Biochemist: The target is a phytanoyl-CoA dioxygenase family protein from Oxalobacteraceae: GSGLHWDVSLAQPMPDKFQGLLYLTDCGHRDGAFHCVPGFHRQLADWLQQLPAGANPRETAEKTLVPQAVPGNAGDFVIWHQALPHCATPNYGNKPRIVQYLTYIPDEHSDHEVWI

The starting nanobody, numbered sequentially, is: EVQLQESGGGLVQAGGSLRLSCAASGSTSGIILMGWYRQAPGKQREVVAVIILGSIIYYVDSVKGRFTISRDNAKNTVYLQMNSLKPEDTAVYYCNVRRADELIGREWGKGTLVTVSS

A model of the two together, with the target as the first chain:
């Protein structure tokens, strides 16, 4: 199944950047909606510090955090801070199409060019 | 809460222009999306143009090259310059904003009617 992930490095401190998507059709809980752990971006730094030594943060998040669907209507933008863990939205069969904007706010490149 | 006030609608002949404005007031800190949607009679509301994070702009394909969205940060006001208007642009135009503490949520104005005569 789809697992929670981040599309960016978790190196701290994380810059304030956002990602987003546009729903092109109405998208209910079971229609391939965007999933995330609401609010977790504000907890990420502390959560990382509390992990057992040697634990993989991405594996731990996938196993221990519980995603919630974020349903919406056609024309709704979902916008999230890059520290928010989320799931890829599968589109199998007759599920609504979702157009994802990967929104990246221009930054002062020198200290933030590290990418995984 | 955010209160939205749209203005600038009216009747115009095809090929004409209108400029819509929407002023946001109330709890306006942290607004990250401002934009315009429209609803023609008997149709679902559709996105027209949005500005995200002050710089990222989206237009629906049918208005690209004809409409321009802009905003005045000091006034928390978003504008839609609509040029080369067509009868299919006839609709009630609604302002929408989103604050950063919302993943998907909507604050809507009451709308302003744009009628484009052939």
């Amino acid at each position: 199944g789809s697992g929670l992930h981040w599309d960016v490095s978790l190196a701290q401190p994380m810059p304030d950047k956002f990602q987003g998507l546009l729903y092109l059709t109405d998208c209910g809980h079971r229609d391939g909606a965007f999933h995330c752990v609401p609010g977790f971006h504000r907890q990420l730094a502390d959560w990382l510090q509390q992990l057992p030594a040697g634990a993989n943060p991405r594996e731990t998040a996938e196993k221990t955090l519980v995603p919630q669907a974020v349903p919406g209507n056609a024309g709704d933008f979902v916008i999230w801070h890059q520290a928010l863990p989320h799931c890829a939205t599968p589109n199998y069969g007759n599920k609504p199409r979702i157009v994802q904007y990967l929104t990246y706010i221009p930054d002062e490149h020198s200290d933030h060019e590290v990418w995984i | 809460e955010v209160q939205l006030q749209e203005s600038g609608g009216g009747l115009v002949q095809a090929g004409g222009s209108l400029r819509l404005s929407c002023a946001a007031s109330g709890s306006t800190s942290g607004i990250i999306l401002m934009g315009w949607y429209r609803q023609a009679p008997g149709k679902q509301r559709e996105v027209v143009a949005v500005i995200i994070l002050g710089s990222i702009i989206y237009y629906v394909d049918s208005v690209k090259g004809r409409f321009t969205i802009s905003r005045d940060n000091a006034k928390n006001t978003v504008y839609l310059q609509m040029n080369s208007l067509k009868p299919e642009d006839t609709a009630v135009y609604y302002c929408n904003v989103r604050r950063a503490d919302e993943l998907i949520g909507r604050e809507w104005g009451k709308g302003t009617l744009v009628t484009v005569s052939s």

Structural biologist: Every structure and binding outcome here is a prediction, untested by experiment.

Biochemist: How do the binder changes L33V, L53M, I56W and L103V look for binding?

Structural biologist: Poor; predicted binding deteriorates. The original side chains cover hydrophobic target residues: Leu33 meets Phe77 and Ile79, Leu53 and Ile56 share Ile105, and Leu103 meets Cys36 and Val70. No reliable pose emerges to show which change hurts.

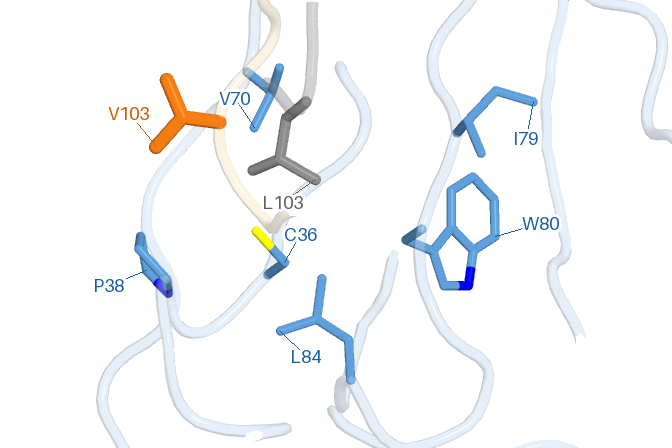
L103V beside target Cys36, Val70 and Ile79, with the old side chain gray, the new orange and target residues blue. Each close-up shows one of several predicted models, with close polar atoms joined by dashes; the text follows the consensus of the predictions, so the two can differ.

Biochemist: How would binding shift with S55H, Y58G, R98Q and L103V?

Structural biologist: It is predicted to strengthen, making this the working design. Gln98 packs against target Ile79 and hydrogen-bonds to its backbone, which arginine only grazed. Val103 keeps leucine's contacts, His55 approaches target Asp111 and His112, and Gly58 gives up target Leu22 and Phe77. The binder repositions, and its Arg45 pairs with target Asp76. No single change can take the credit.

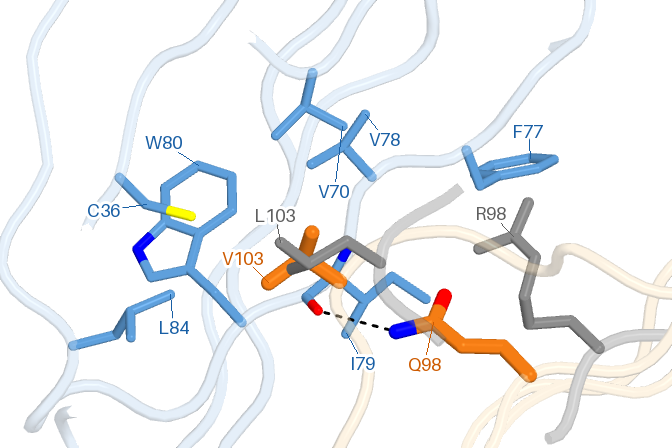
L103V and R98Q with target Cys36, Val70 and Ile79.

Biochemist: After L53G, H55S, Q98L and V103L, does the binder attach better?

Structural biologist: No, it is predicted to attach far less well, with no dependable pose. Removing Leu53's contact with target Phe18 and Tyr104 may contribute, as may losing Gln98's hydrogen-bonding side chain.

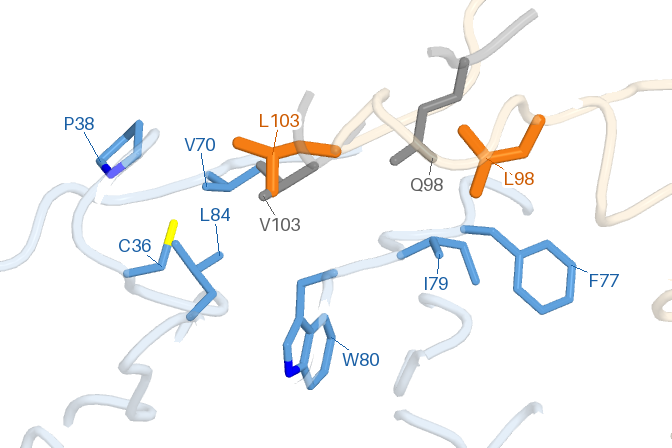
V103L and Q98L with target Cys36, Phe77 and Ile79.

Biochemist: Should I56T go into affinity maturation?

Structural biologist: No; it undermines predicted binding here. Ile56 rests against target Val114, which the smaller, polar threonine only brushes. Binder Ile52 also loses target Phe77 and Ile79, and binder Tyr37 loses its hydrogen bond to target Gly75.

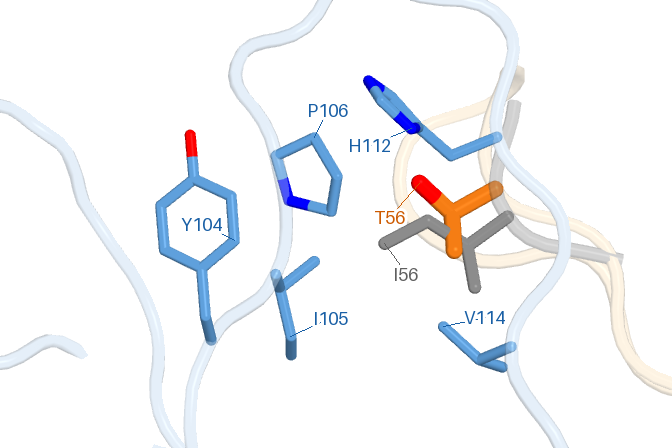
I56T with target Ile105, His112 and Val114.

Biochemist: How do G58Y, Q98N, V103L and R106K look?

Structural biologist: Poor; modelled binding declines. Tyr58 regains target Leu22 and Phe77, but the shorter Asn98 bonds to the target backbone at Phe77 instead of Ile79. The binder moves, and its Ile52 leaves both residues, perhaps outweighing the gains.

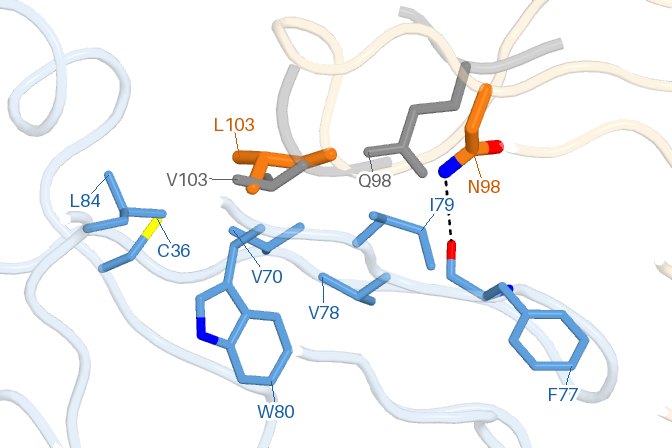
V103L and Q98N with target Val70, Phe77 and Ile79.

Biochemist: What would G54R and A100R do to binding?

Structural biologist: They are expected to strengthen it, and both join the working design. Arg100 keeps alanine's contact with target Phe18 and adds a salt bridge to target Asp16, although binder Arg45 loses its own. Arg54 finds no lasting partner, so Arg100 is the likelier contributor, though neither is tested alone.

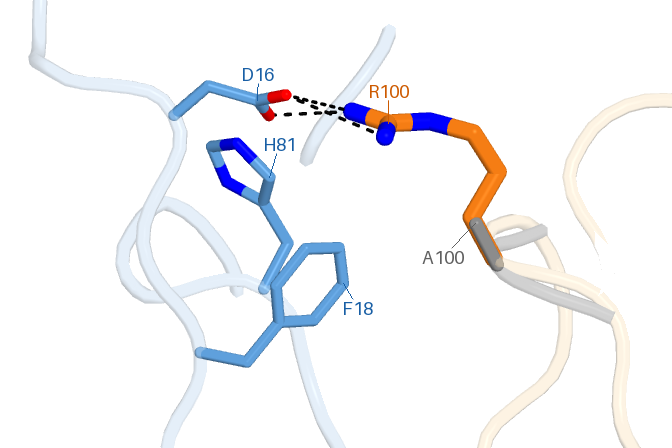
A100R with target Asp16, Phe18 and His81.

Biochemist: Does the binder hold on better with H55S and R106K?

Structural biologist: No, less well in the prediction. Histidine and serine both skim the target around Ser110 to His112, and neither residue at binder position 106 makes steady contact. The contacts don't explain this loss.

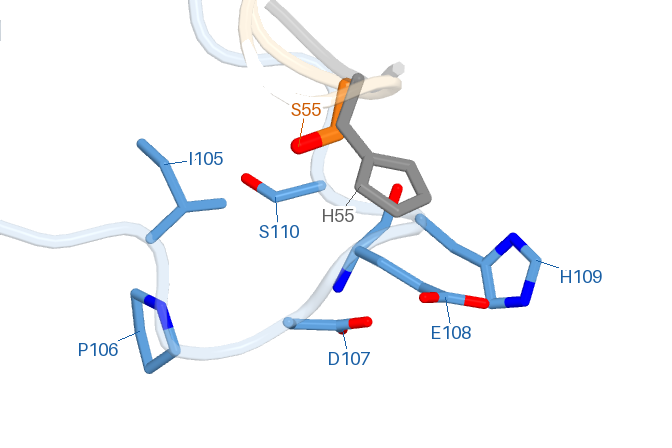
H55S with target Glu108, His109 and Ser110.

Biochemist: Are L33D, G58R, D101I and V103L worth carrying forward?

Structural biologist: No; computed binding falls sharply, leaving no trustworthy pose. Asp33 would put a charge where leucine meets target Phe77, and Ile101 removes one near target Arg42. Either could be costly.

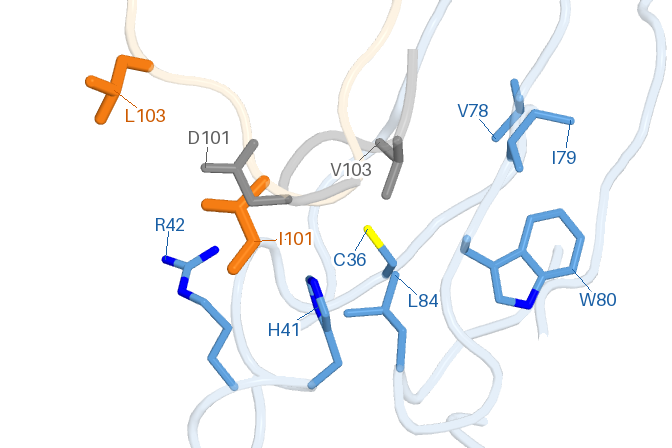
V103L and D101I, laid onto the earlier pose, with target Cys36, His41 and Arg42.

Biochemist: What is the outlook for I32V and L33I?

Structural biologist: Poor; predicted binding weakens. Val32 loses isoleucine's hold on target Phe18 and Ile79, while binder residue 33 moves from target Phe77 to Ile79 as the pose shifts. This patch seems sensitive to shape as well as hydrophobicity.

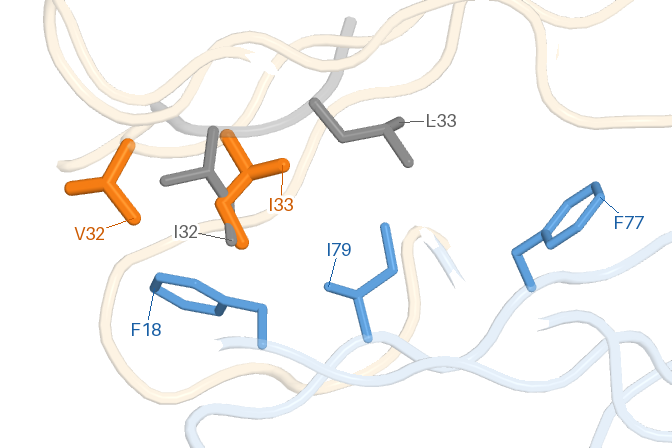
L33I and I32V with target Phe18, Phe77 and Ile79.

Biochemist: How would binding respond to H55E and R100F?

Structural biologist: It is predicted to weaken greatly. Phe100 trades target Asp16 and Phe18 for His41, Arg42 and His81, sacrificing a salt bridge. Glu55 touches target His109 but brings negative charge to an acidic loop, which may add repulsion.

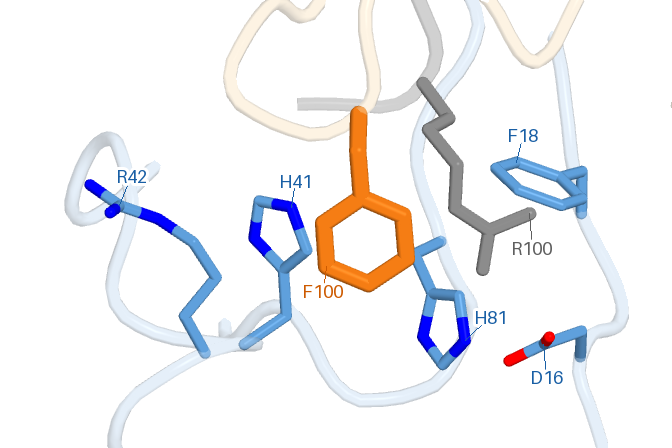
R100F with target Asp16, Phe18, His41 and Arg42.

Biochemist: Do D101E and V103P improve attachment?

Structural biologist: No, modelled attachment is far poorer, and the pose is uncertain. Val103 shares a backbone hydrogen bond with target Ile79. Proline, rigid and lacking an amide hydrogen, could disrupt that, though Glu101 may also matter.

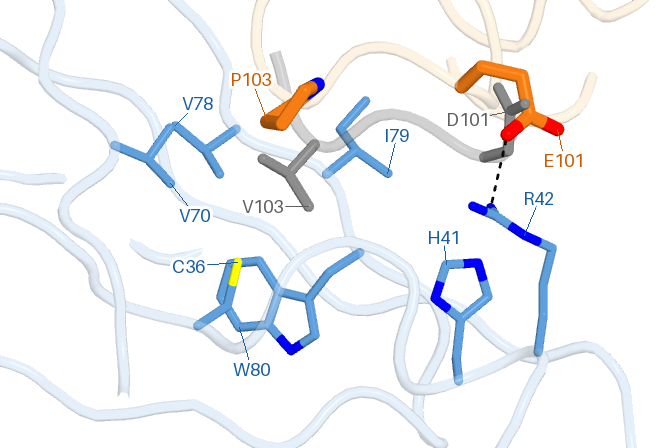
V103P and D101E with target Arg42, Val70 and Ile79.

Biochemist: Should I56Y and I104T be kept?

Structural biologist: No; they severely undermine predicted binding, and no convincing pose remains. Tyrosine may crowd the spot where Ile56 meets target Ile105, while threonine offers target Val70 less hydrophobic surface than Ile104 does.

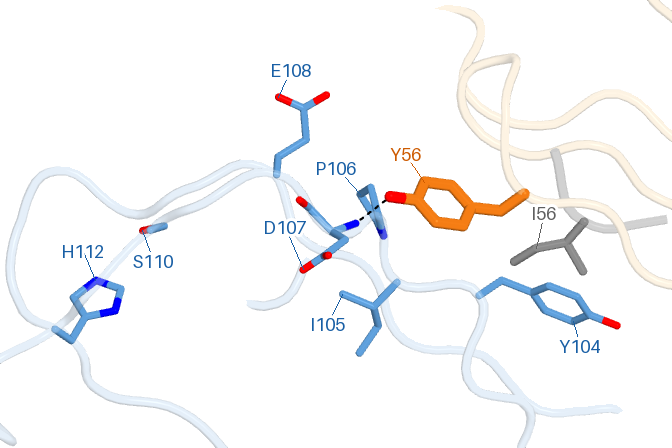
I56Y with target Ile105, Pro106 and His112.

Biochemist: How do H55S and R100G look?

Structural biologist: Very poor; computed binding drops steeply. Gly100 has no side chain to reach target Asp16 or Phe18, and binder Leu53 and Ile56 lose target Ile105. H55S costs less when paired with R106K, which suggests that Arg100 matters.

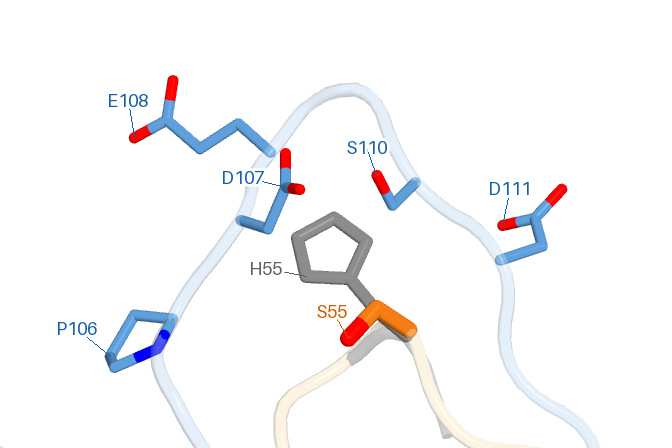
H55S with target Asp107, Ser110 and Asp111.

Biochemist: How would binding shift with I32N, L33V, Q98E and R100E?

Structural biologist: It is expected to weaken drastically. Without a credible pose I can only infer why: the changes disturb the residues covering target Phe18, Phe77 and Ile79, and Glu100 could repel target Asp16.

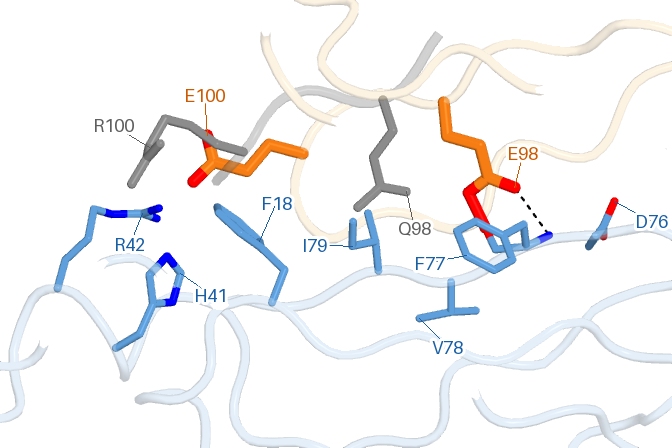
R100E and Q98E with target Phe18, Phe77 and Ile79.

Biochemist: Does the binder attach better after I52F and Y59F?

Structural biologist: No, predicted attachment is weaker. Phe52 keeps target Ile79 but swaps Phe77 for Phe18, and binder Leu53 loses target Phe18 and Ile105 as the pose moves. The larger ring may displace its neighbor. Phe59 also loses tyrosine's faint contacts.

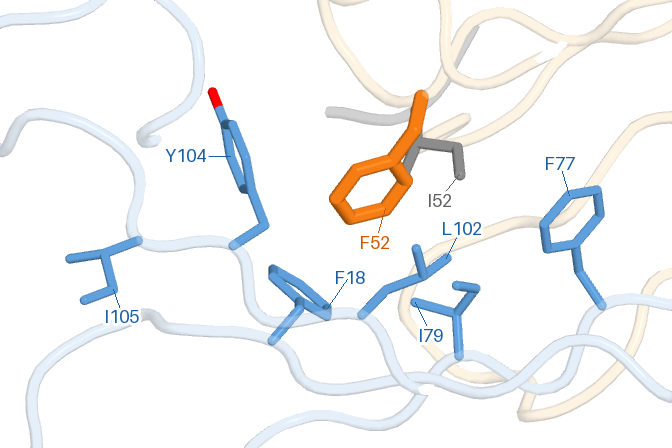
I52F with target Phe18, Phe77 and Ile79.

Biochemist: Should I56T go into the current working design?

Structural biologist: Yes; it boosts predicted binding and is kept. Residue 56 leaves target Ile105 for His112 and Val114, while binder Ile52 picks up Ile105. Binder His55 settles against target Glu108 and hydrogen-bonds to target Asp111. Only G54R and A100R separate this design from the earlier I56T, so the effect evidently depends on context.

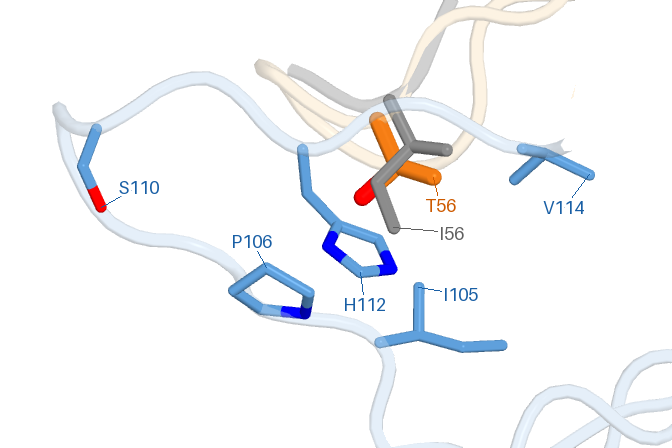
I56T with target Ile105, His112 and Val114.

Biochemist: How do H55Y and Q98W look for binding?

Structural biologist: Very poor; modelled binding deteriorates badly, with no clear pose. His55 now hydrogen-bonds to target Glu108, Asp111 and His112, and Gln98 to target Ile79. Bulkier rings probably fit these polar sites poorly.

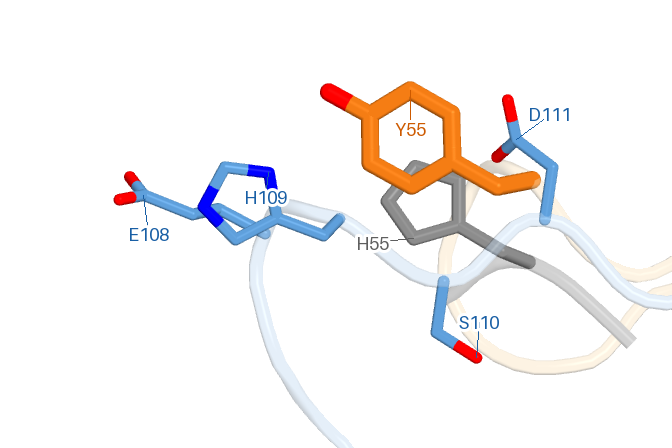
H55Y with target Glu108, His109, Ser110 and Asp111.

Biochemist: What would V50L, G58L, Y59N and I104Y do?

Structural biologist: Predicted binding weakens greatly, and the binder cannot be placed reliably. Val50 sits against target Phe77, Gly58 near target Val114 and Ile116, and Ile104 against target Val70 and Asp76. Enlarging all three may cause crowding.

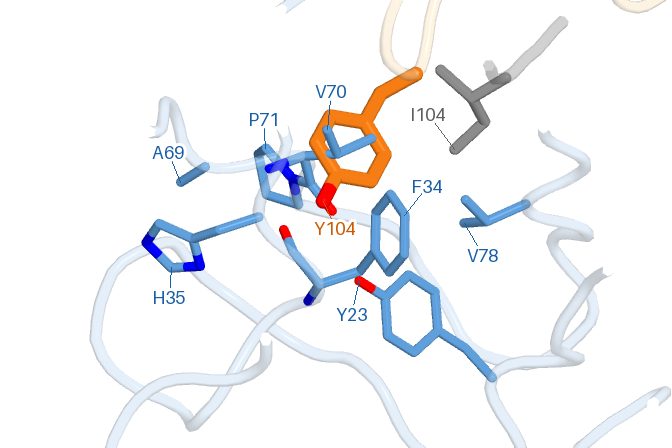
I104Y, laid onto the earlier pose, with target Val70, Pro71 and Val78.

Biochemist: Does D101L make the binder attach better?

Structural biologist: No, computed attachment is far worse, without a secure pose. Asp101 only grazes target His41 and Arg42, so direct contacts hardly explain it. Its charge may complement that arginine, or it may support the binder loop's shape.

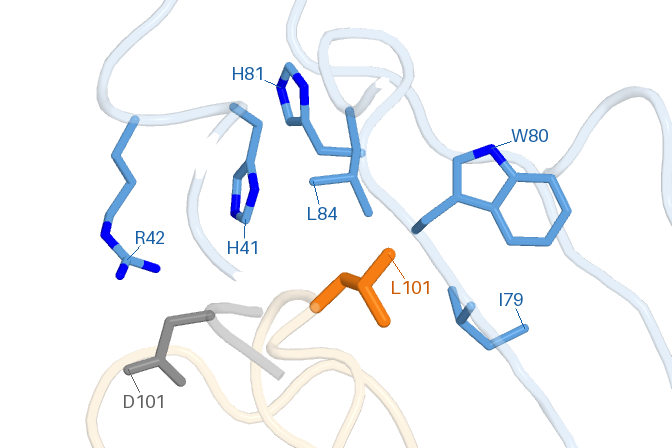
D101L, laid onto the earlier pose, with target His41, Arg42 and His81.

Biochemist: Which design is best overall?

Structural biologist: The one carrying G54R, S55H, I56T, Y58G, R98Q, A100R and L103V. It is predicted to bind far better than the start, with moderate confidence in its interface: EVQLQESGGGLVQAGGSLRLSCAASGSTSGIILMGWYRQAPGKQREVVAVIILRHTIGYVDSVKGRFTISRDNAKNTVYLQMNSLKPEDTAVYYCNVQRRDEVIGREWGKGTLVTVSS

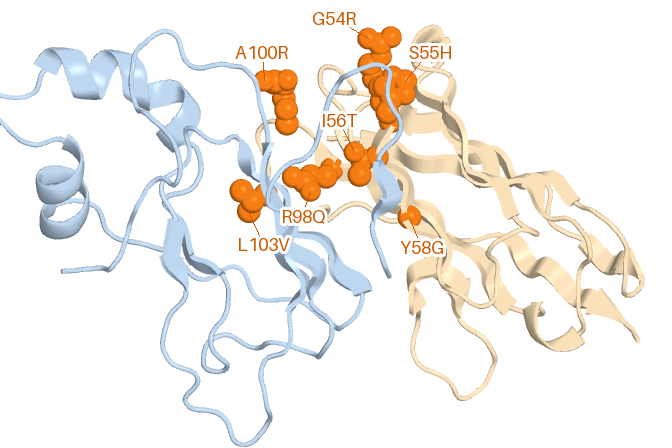
The final complex, with the target pale blue, the binder pale orange and changed side chains as orange spheres.

Biochemist: What does this target want from a binder?

Structural biologist: The predictions favor aliphatic side chains at binder positions 32, 33, 50, 52 and 53, covering target Phe18, Phe77, Ile79 and Ile105. Binder Val103 and Ile104 extend that cover to target Cys36 and Val70, while framework Tyr37 and Val47 meet target Gly75.

Around this core they favor polar partners: Gln98 for the backbone of target Ile79, Arg100 for target Asp16, and His55 for the target's acidic loop. Thr56 helps once Arg54 and Arg100 are present, and in that design binder Ile57 pairs its backbone with target His112 and Val114.

They also favor keeping Asp101, where leucine alone is very costly. Designs with charge or extra bulk in the hydrophobic core, acids at 55 or 100, or proline at 103 fare poorly, though each of those changes comes alongside others.